# Notebook: a helical minibinder on chorismate pyruvate-lyase

The most distinctive feature of this site is a phenylalanine offered by a loop, with arginines spread on either side of it. The target is the probable chorismate pyruvate-lyase from Oceanospirillales, an enzyme family that removes pyruvate from chorismate to give 4-hydroxybenzoate. No binding was measured for anything described here; every structure and every effect is a computed prediction.

Target sequence: MLKSDLPEPWREWLLDRGSLTQRLMRRYPGKFSVQLIRQQWARPTPSERRCLGIGQREFANIREVLLLGDGVPRVFARSVLPHSTLVGPNRCLLRLNTKPLGAYLFSNPAMERGEIEIAPLPVNQLNAHLPSEYEEQVAWGRRSLFFLDHRPLSVCEVFLPSLFE

Starting binder, the first template: DWDLGSQAGASPELRRARREFSERMTELNAELDRLLEAGASRAAIQAAQSAIQATFEVGADILTRLEDEDERRWRASGGR

Backbone model:
């Protein structure tokens, strides 16, 4: 898919290498919050393992949240935090609860940003991970690779249709 | 194409094993963090770290076996 095929508002959000958390806080002043859907230890998917460069035996703490603006889900986020990355001070990521992961990442001087991948997702596949269902056919997402002290983690962010209403 | 993962088609045994593994790892990591915050002895911290590693290794073996069994069952059913 060509990036030029995207509407400008979608492209601007998908390609923004800055803090999504801060951008949402500016868009929804005083009305931004995080809803934790689930957090569990699990084996990452094959594509997640390839993105992270980790082996089949690696487990990760996988955290799924909704980023809410005006009480409405605007972004679904799935973070994959490999066991081998959760060392030293970075163990605090296990205790985020409803604190935004982006706040930790972009304030951390040891953070380096890696590749960003962009893809559309069928909404029925996405709905399996949501507490309620969307009826639209397609949502757009990105998967960002980050490094903390040279150890990888990934964040998948799916921009829900409500973001553009 | 991205795969967000799914429990669809996973046997009840595999689903239970995944849940139990996740719960145990959560408990052990919380205990390690309590010990670190309390300034516990090096020995206590090392024992907690060893318990996490052992659970990780046992979990990897068990879950791989159960995933392989489910895959064999899926193939035997013609991919249904």
């Amino acid at each position: 898919m060509l990036k030029s095929d995207l509407p400008e508002p979608w492209r601007e959000w998908l390609l923004d290498r800055g803090s999504l958390t801060q951008r949402l806080m500016r868009r929804y002043p005083g009305k931004f919050s995080v809803q934790l859907i689930r957090q569990q230890w699990a084996r990452p998917t094959p594509s997640e393992r390839r993105c992270l460069g980790i082996g089949q035996r690696e487990f990760a703490n996988i955290r799924e949240v909704l980023l809410l603006g005006d009480g409405v889900p605007r972004v679904f986020a799935r973070s994959v935090l490999p066991h081998s990355t959760l060392v030293g001070p970075n163990r605090c990521l296990l205790r985020l609860n409803t604190k935004p992961l982006g706040a930790y990442l972009f304030s951390n001087p040891a953070m380096e940003r890696g590749e960003i991948e962009i893809a559309p997702l069928p909404v029925n596949q996405l709905n399996a991970h949501l507490p309620s269902e969307y009826e639209e056919q397609v949502a757009w997402g990105r998967r960002s690779l980050f490094f903390l002290d040279h150890r990888p983690l990934s964040v998948c962010e799916v921009f829900l249709p409500s973001l553009f209403e | 194409d991205w795969d967000l993962g799914s429990q669809a088609g996973a046997s009840p045994e595999l689903r239970r094993a995944r849940r139990e593994f996740s719960e145990r790892m959560t408990e052990l990591n919380a205990e390690l963090d309590r010990l670190l915050e309390a300034g516990a002895s090096r020995a206590a911290i090392q024992a907690a770290q060893s318990a996490i590693q052992a659970t990780f290794e046992v979990g990897a073996d068990i879950l791989t076996r159960l995933e392989d069994e489910d895959e064999r069952r899926w193939r035997a059913s013609g991919g249904r």

## The site and the first template

The phenylalanine is target F59. In the starting model, four binder side chains lay against it: F21 from helix 1, and F56, A60 and L63 from helix 2. Nearby, the binder's D61 formed a salt bridge with target R57, its E67 formed another with target R43, and its T64 hydrogen-bonded to R43.

Helix 1 also crossed target W41, touched by F21, S22 and M25. Further along, the binder's N29, L32 and D33 met target R91, with D33 reaching R95 as well. The binder's N-terminal loop covered a separate patch. There W2 sat among target E117, I118, A119, L121, G141, R142, R143 and C156, while L4 lay against H129.

In each round, one or two replacements were made in the template, and the result was compared with that template.

## Helix 2 over F59 and R57

Round 1 was A60V + D61L. In the template, A60 rested on target F59, and its neighbor D61 held the salt bridge with target R57.

As a result of A60V + D61L, predicted affinity decreased sharply, and the template stayed as it was. V60 still lay against F59, but L61 made only slight contact with R57. F21 also lost its contact with F59. Leucine has no charge to pair with an arginine, which probably contributed, though this round could not separate that loss from the effect of the bulkier V60.

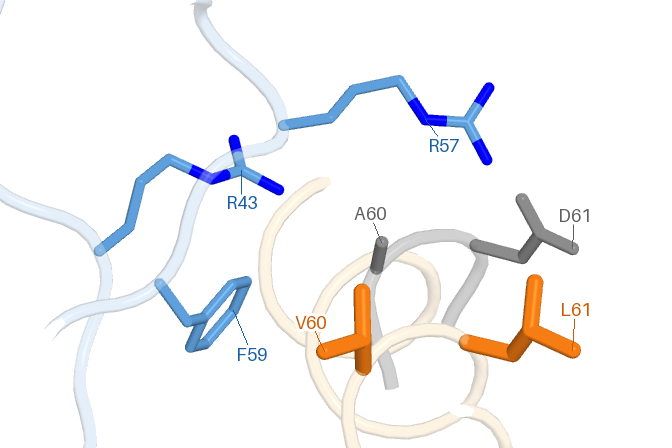
Close-up of A60V + D61L, with the old side chains in gray, the new ones in orange and target residues R43, R57 and F59 in blue. Here and below, any dashes link polar atoms that lie close in one sampled model; the text counts only contacts that most of the models share.

Round 2 was I52S + A60Y. I52, earlier on helix 2, only grazed target H83. A60 was again the small residue against F59.

I52S + A60Y left the design a far weaker binder by prediction, so the template was kept. Y60 gained contact with target R57, including a hydrogen bond to its backbone, and still lay on F59. S52 had no steady partner. Around them, F21 lost F59, S22 lost W41 and D3 lost its hydrogen bond to T45. A likely reason is size: tyrosine is far larger than alanine, and its own new contacts came with losses elsewhere.

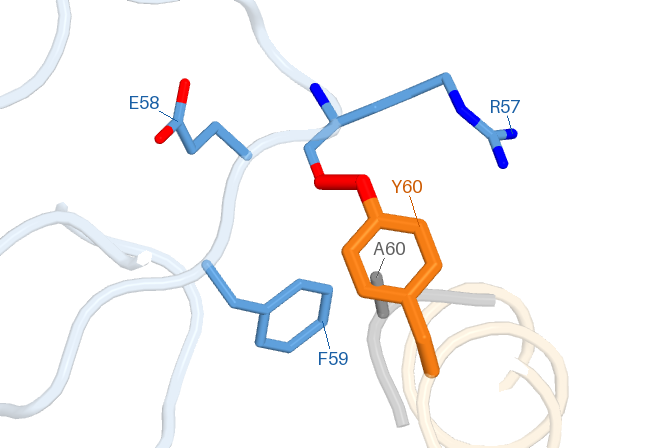
Close-up of A60Y, with the old binder laid onto the new pose, near target residues R57, E58 and F59.

## The N-terminal loop and R43

Round 3 was D3S + T64Y. D3, in the loop, touched target T45 and hydrogen-bonded to it through its backbone. T64, on helix 2, hydrogen-bonded to target R43.

Binding strength for the D3S + T64Y variant was predicted to be lower than for the running best, and the template did not change. S3 kept only a light touch on T45 and Q125. Y64 lay against R43 without the earlier hydrogen bond, and the binder's G5 lost its backbone hydrogen bond to H129. The lost polar contacts may explain the drop, but the two replacements cannot be told apart here.

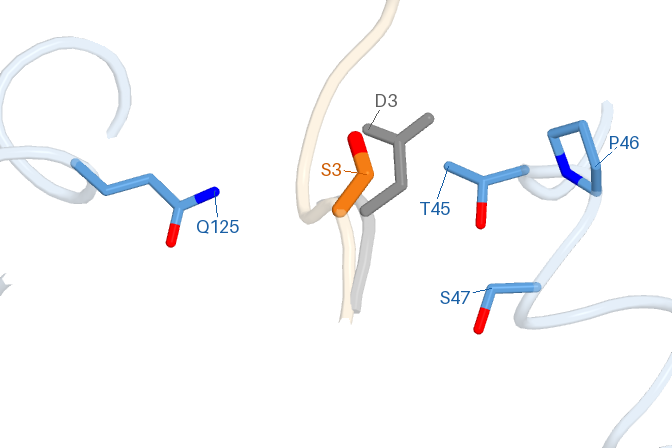
Close-up of D3S near target residues T45, P46, S47 and Q125.

Round 4 was L4F. The template's L4 lay against target H129, and its backbone hydrogen-bonded to R78 and H129.

Benchmarked against the running best, the L4F variant ranked about equally for predicted binding, and L4 was retained. F4 spread over F76, R78, L126, H129 and C156 and kept the backbone hydrogen bond to R78, but not the one to H129. W2 lost L121, D3 lost its packing on T45 and G5 lost H129. The larger aromatic ring probably gained surface contact at about the price of what its neighbors gave up.

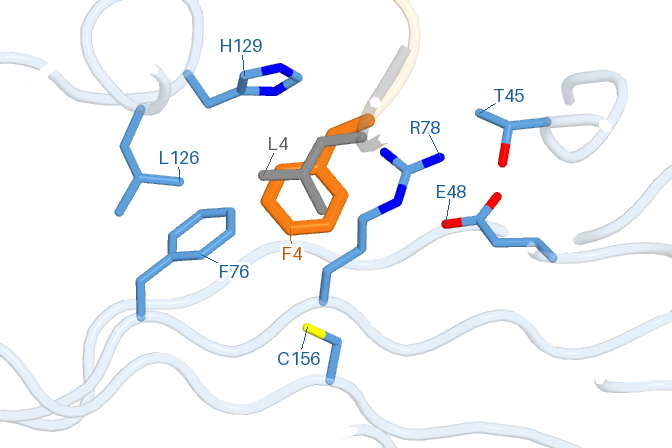
Close-up of L4F near target residues T45, E48, F76, R78, L126, H129 and C156.

Round 5 was T64D. T64 was still the residue hydrogen-bonded to target R43.

With T64D in place, predicted binding rose, and this design became the new template. D64 formed salt bridges with both R43 and R57. A negative side chain between two positive ones is a natural match, and with only one replacement made, the gain belongs to D64.

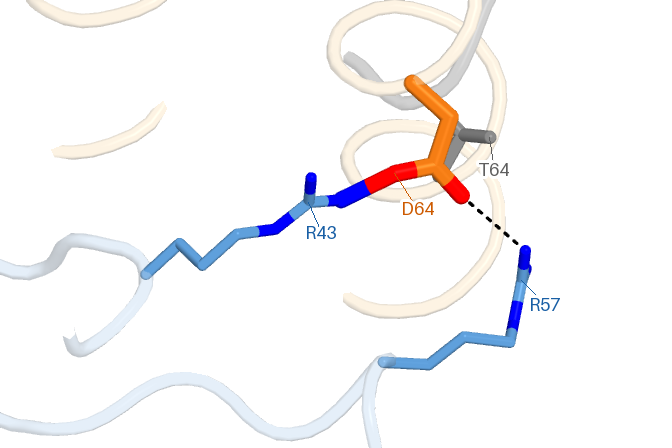
Close-up of T64D near target residues R43 and R57.

Round 6 was Q7Y + D64S. Q7, in the loop, had no steady contact with the target. D64 was the newly adopted partner of target R43 and R57.

Predicted affinity following Q7Y + D64S turned out lower, and D64 stayed in the template. Y7 also found no steady contact. S64 hydrogen-bonded to R43 but no longer paired with R57, while E67 now packed on R43 and W2 lost L121. The missing negative charge at position 64 is the likelier cause, though Y7 cannot be cleared.

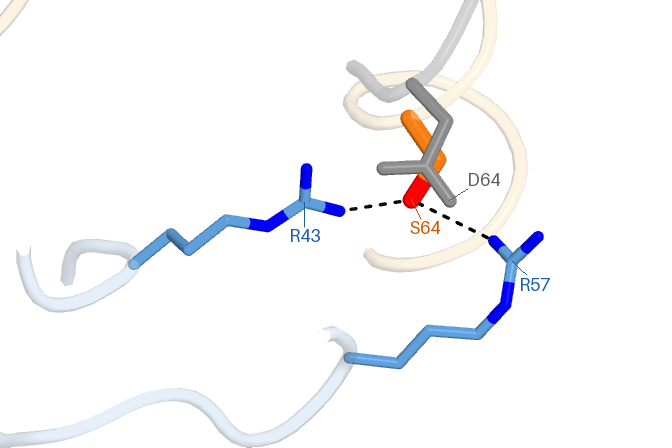
Close-up of D64S near target residues R43 and R57.

## F59, H83 and the length of helix 2

Round 7 was A60V + E67Q. A60 lay on target F59 as before, and E67 held its salt bridge with target R43.

As a result of A60V + E67Q, predicted affinity decreased by a wide margin, and the template was unchanged. V60 still touched F59, Q67 barely reached R43, and new contacts appeared from S22 to Q40 and from Q53 to H83. Glutamine's missing charge may have mattered. The contacts at position 60, however, looked the same as before, so they do not explain a drop this large.

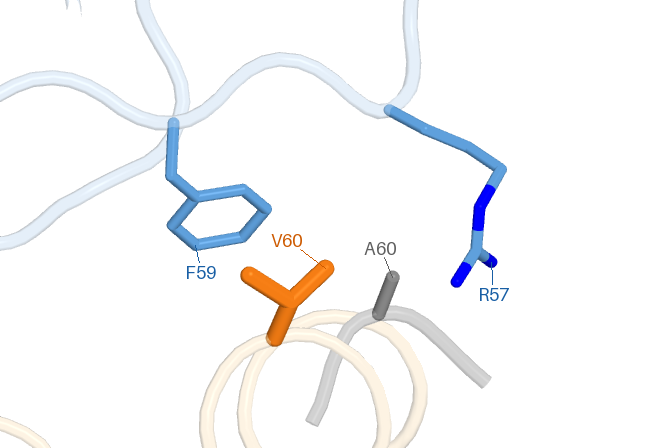
Close-up of A60V near target residues R57 and F59.

Round 8 was Q7E + F56M. Q7 still had no steady target contact. F56 lay against target E58, F59 and H83.

Q7E + F56M left the design a stronger predicted binder, and both replacements entered the template. E7 remained without a steady contact. M56 kept F59 and H83 but let go of E58, while A60 gained contact with R57. Methionine is greasy like phenylalanine but more flexible, which may suit this spot. Since the replacements came together, the gain cannot be assigned to either.

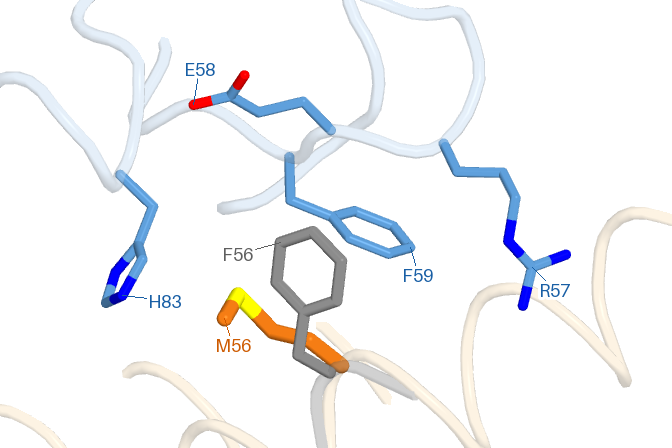
Close-up of F56M near target residues R57, E58, F59 and H83.

Round 9 was I52N. In the template, I52 made only a glancing contact with target H83.

Binding strength for the I52N variant was predicted to be about level with the running best, so I52 stayed. N52 made a hydrogen bond to H83. The new polar contact may simply have offset the loss of a greasy side chain.

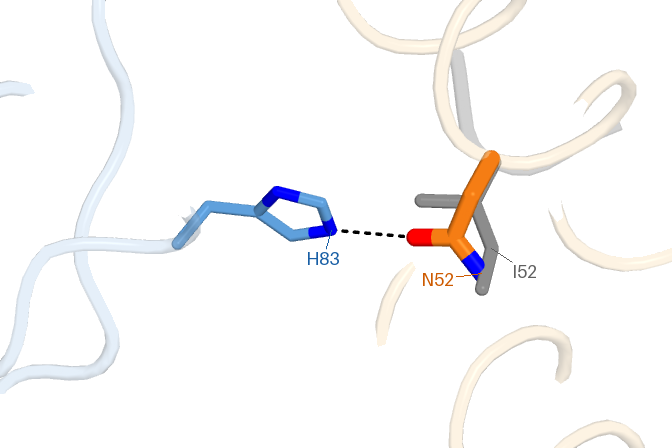
Close-up of I52N near target residue H83.

## Helix 1 and the loop's greasy anchor

Round 10 was F21R + D33P. F21 touched target W41 and F59. D33 held salt bridges with target R91 and R95.

Benchmarked against the running best, the F21R + D33P variant ranked far lower for predicted binding, and the template stood. R21 kept F59 but lost W41, and P33 barely met R91. Nearby, N29 lost L94, L32 lost R91 and L4 lost its hydrogen bond to H129. Proline cannot pair with arginine and tends to disrupt a helix, so D33P is a plausible source of much of the damage, but F21R was never tested alone.

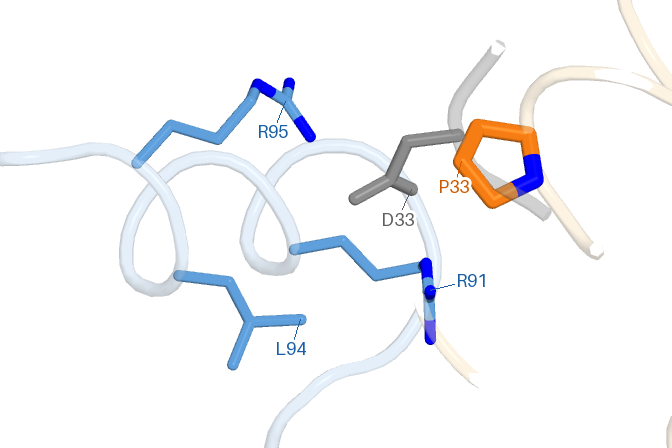
Close-up of D33P near target residues R91, L94 and R95.

Round 11 was L4F, now made in the updated template. Here L4 lay on target F76, R78 and L121, with backbone hydrogen bonds to R78 and H129.

With L4F in place, predicted binding stayed about level, and L4 was kept. F4 held F76, R78 and L121 and added L126 and C156, but its backbone lost H129. As before, broader greasy contact probably balanced a lost hydrogen bond.

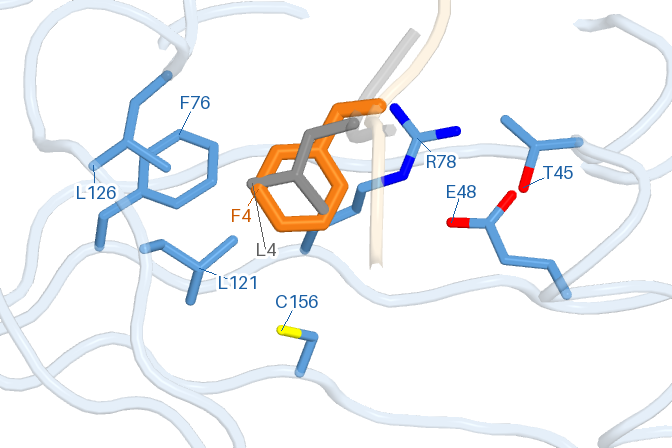
Close-up of L4F in the updated template, near target residues T45, E48, F76, R78, L121, L126 and C156.

## The two helices at R91, R43 and W41

Round 12 was L36D + E67L. L36, late in helix 1, only brushed target R91. E67 held its salt bridge with target R43.

Predicted affinity following L36D + E67L turned out about unchanged, so neither was adopted. D36 made no steady contact, L67 barely touched R43, and the binder's E57 gained a backbone hydrogen bond to target R57. With D64 still in place to pair with R43, the charge at position 67 may be partly redundant.

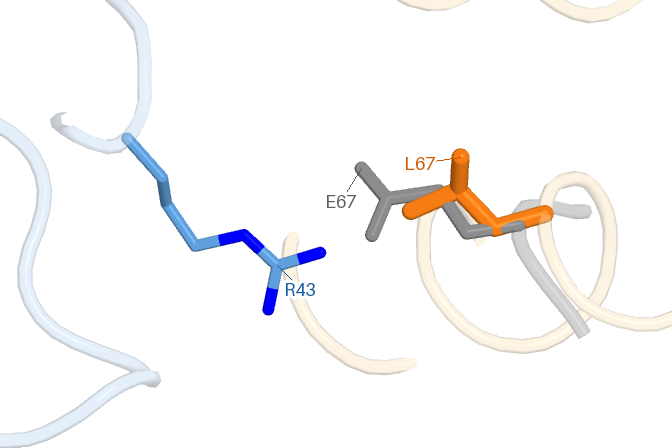
Close-up of E67L near target residue R43.

Round 13 was T26N + W74R. T26, on helix 1, lightly touched target W41. W74, far along helix 2, had no steady target contact.

As a result of T26N + W74R, predicted affinity held at about the same level, and the template did not change. N26 hydrogen-bonded to W41, while R74 still met nothing. One added polar contact at this spot was probably worth little.

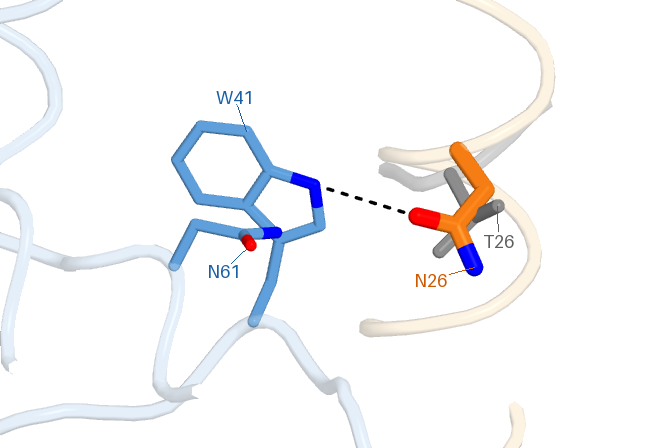
Close-up of T26N near target residues W41 and N61.

## From the binder's first residue back to helix 1

Round 14 was D1M. D1 made only faint contact with target S47 and R50.

D1M left the design about as good a binder as before, by prediction, and D1 stayed. M1 lay across E117, A119, R142 and R143, but L4 lost its backbone hydrogen bond to H129. The greasy contact gained may have been offset by that loss.

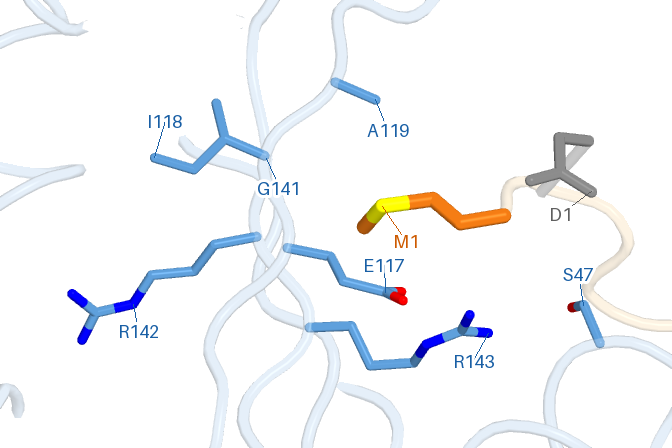
Close-up of D1M near target residues S47, E117, I118, A119, G141, R142 and R143.

Round 15 was L4I + F21M. L4 lay on target F76, R78 and L121 with its two backbone hydrogen bonds, and F21 touched W41 and F59.

Binding strength for the L4I + F21M variant was predicted to be about level with the running best, and the template was retained. I4 touched F76, R78 and H129 without the backbone hydrogen bonds. M21 kept F59 but lost W41, and A60 lost F59. I52 gained H83, and the binder's E57 gained a backbone hydrogen bond to target R57. Both new side chains are still greasy, which may be why the pair was tolerated.

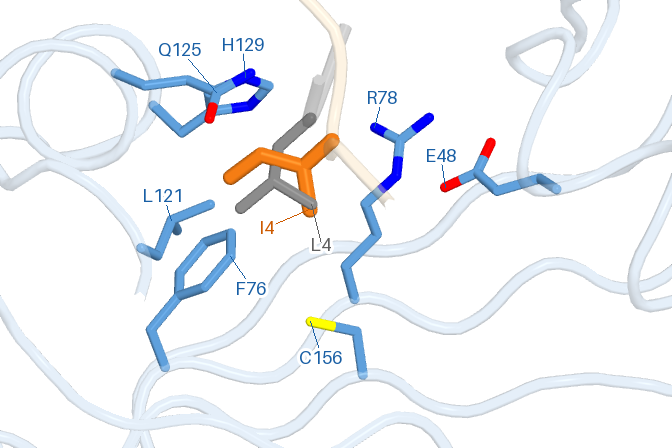
Close-up of L4I near target residues E48, F76, R78, L121, Q125, H129 and C156.

Round 16 was N29S. N29 touched target W41 and L94 and hydrogen-bonded to R91 through both its backbone and its side chain.

Benchmarked against the running best, the N29S variant ranked about equally for predicted binding, and N29 remained. S29 kept both kinds of hydrogen bond to R91 but lost W41 and L94, and L4 lost R78. Retaining the polar link to R91 probably made up for the smaller side chain.

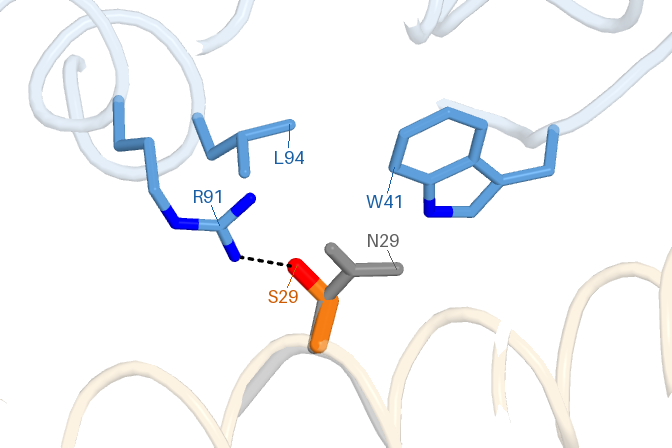
Close-up of N29S near target residues W41, R91 and L94.

## The complete interface

The best design overall was the template set in round 8. It differs from the starting binder by T64D, Q7E and F56M, and is predicted to bind better than the start.

Best design: DWDLGSEAGASPELRRARREFSERMTELNAELDRLLEAGASRAAIQAAQSAIQATMEVGADILDRLEDEDERRWRASGGR

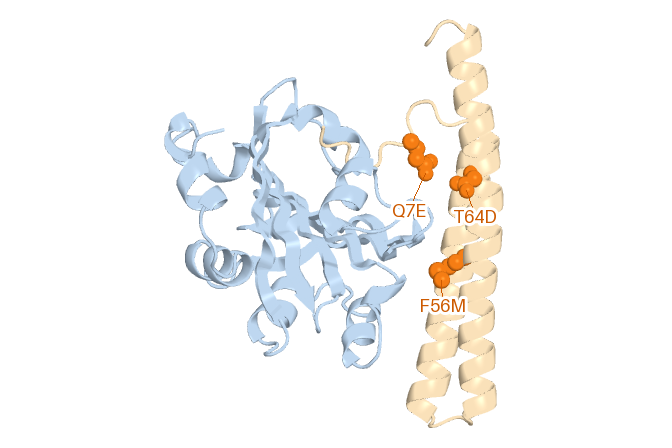
The whole final complex, with the target in pale blue, the binder in pale orange and the side chains that differ from the start as orange spheres.

## What this target wants from a binder

The predictions favor negative charge facing the target's arginines. The clearest case is position 64, where aspartate alone improved on threonine by pairing with R43 and R57. Serine and tyrosine there came with weaker predictions, each alongside a second replacement. Aspartates at 61 and 33 make similar pairs with R57 and with R91 and R95. Both were lost only in rounds that fell sharply, though never alone. Glutamate at 67 looks less critical, since leucine was tolerated there alongside L36D.

Against F59, the predictions favor a small residue at position 60. Every round that enlarged A60 fell far behind, although each carried a second replacement. Methionine at 56 came with a gain shared with Q7E, so its own value is unsettled. At 21, methionine was tolerated alongside L4I, while arginine appeared in a steep loss together with D33P, so a greasy side chain looks the safer choice.

Position 4 accepts leucine, phenylalanine or, alongside F21M, isoleucine, which suggests that it needs greasy character more than an exact shape. Position 29 can be asparagine or serine, both of which hydrogen-bond to R91. W2, S22, M25, L32 and L63 also line the interface but were never replaced, so their importance rests on contacts alone.

What the predictions advise against is bulk at 60, giving up the negative charge at 64, and proline within helix 1 where D33 meets the arginines. They also caution against counting contacts as gains: several replacements here made new ones and did no better.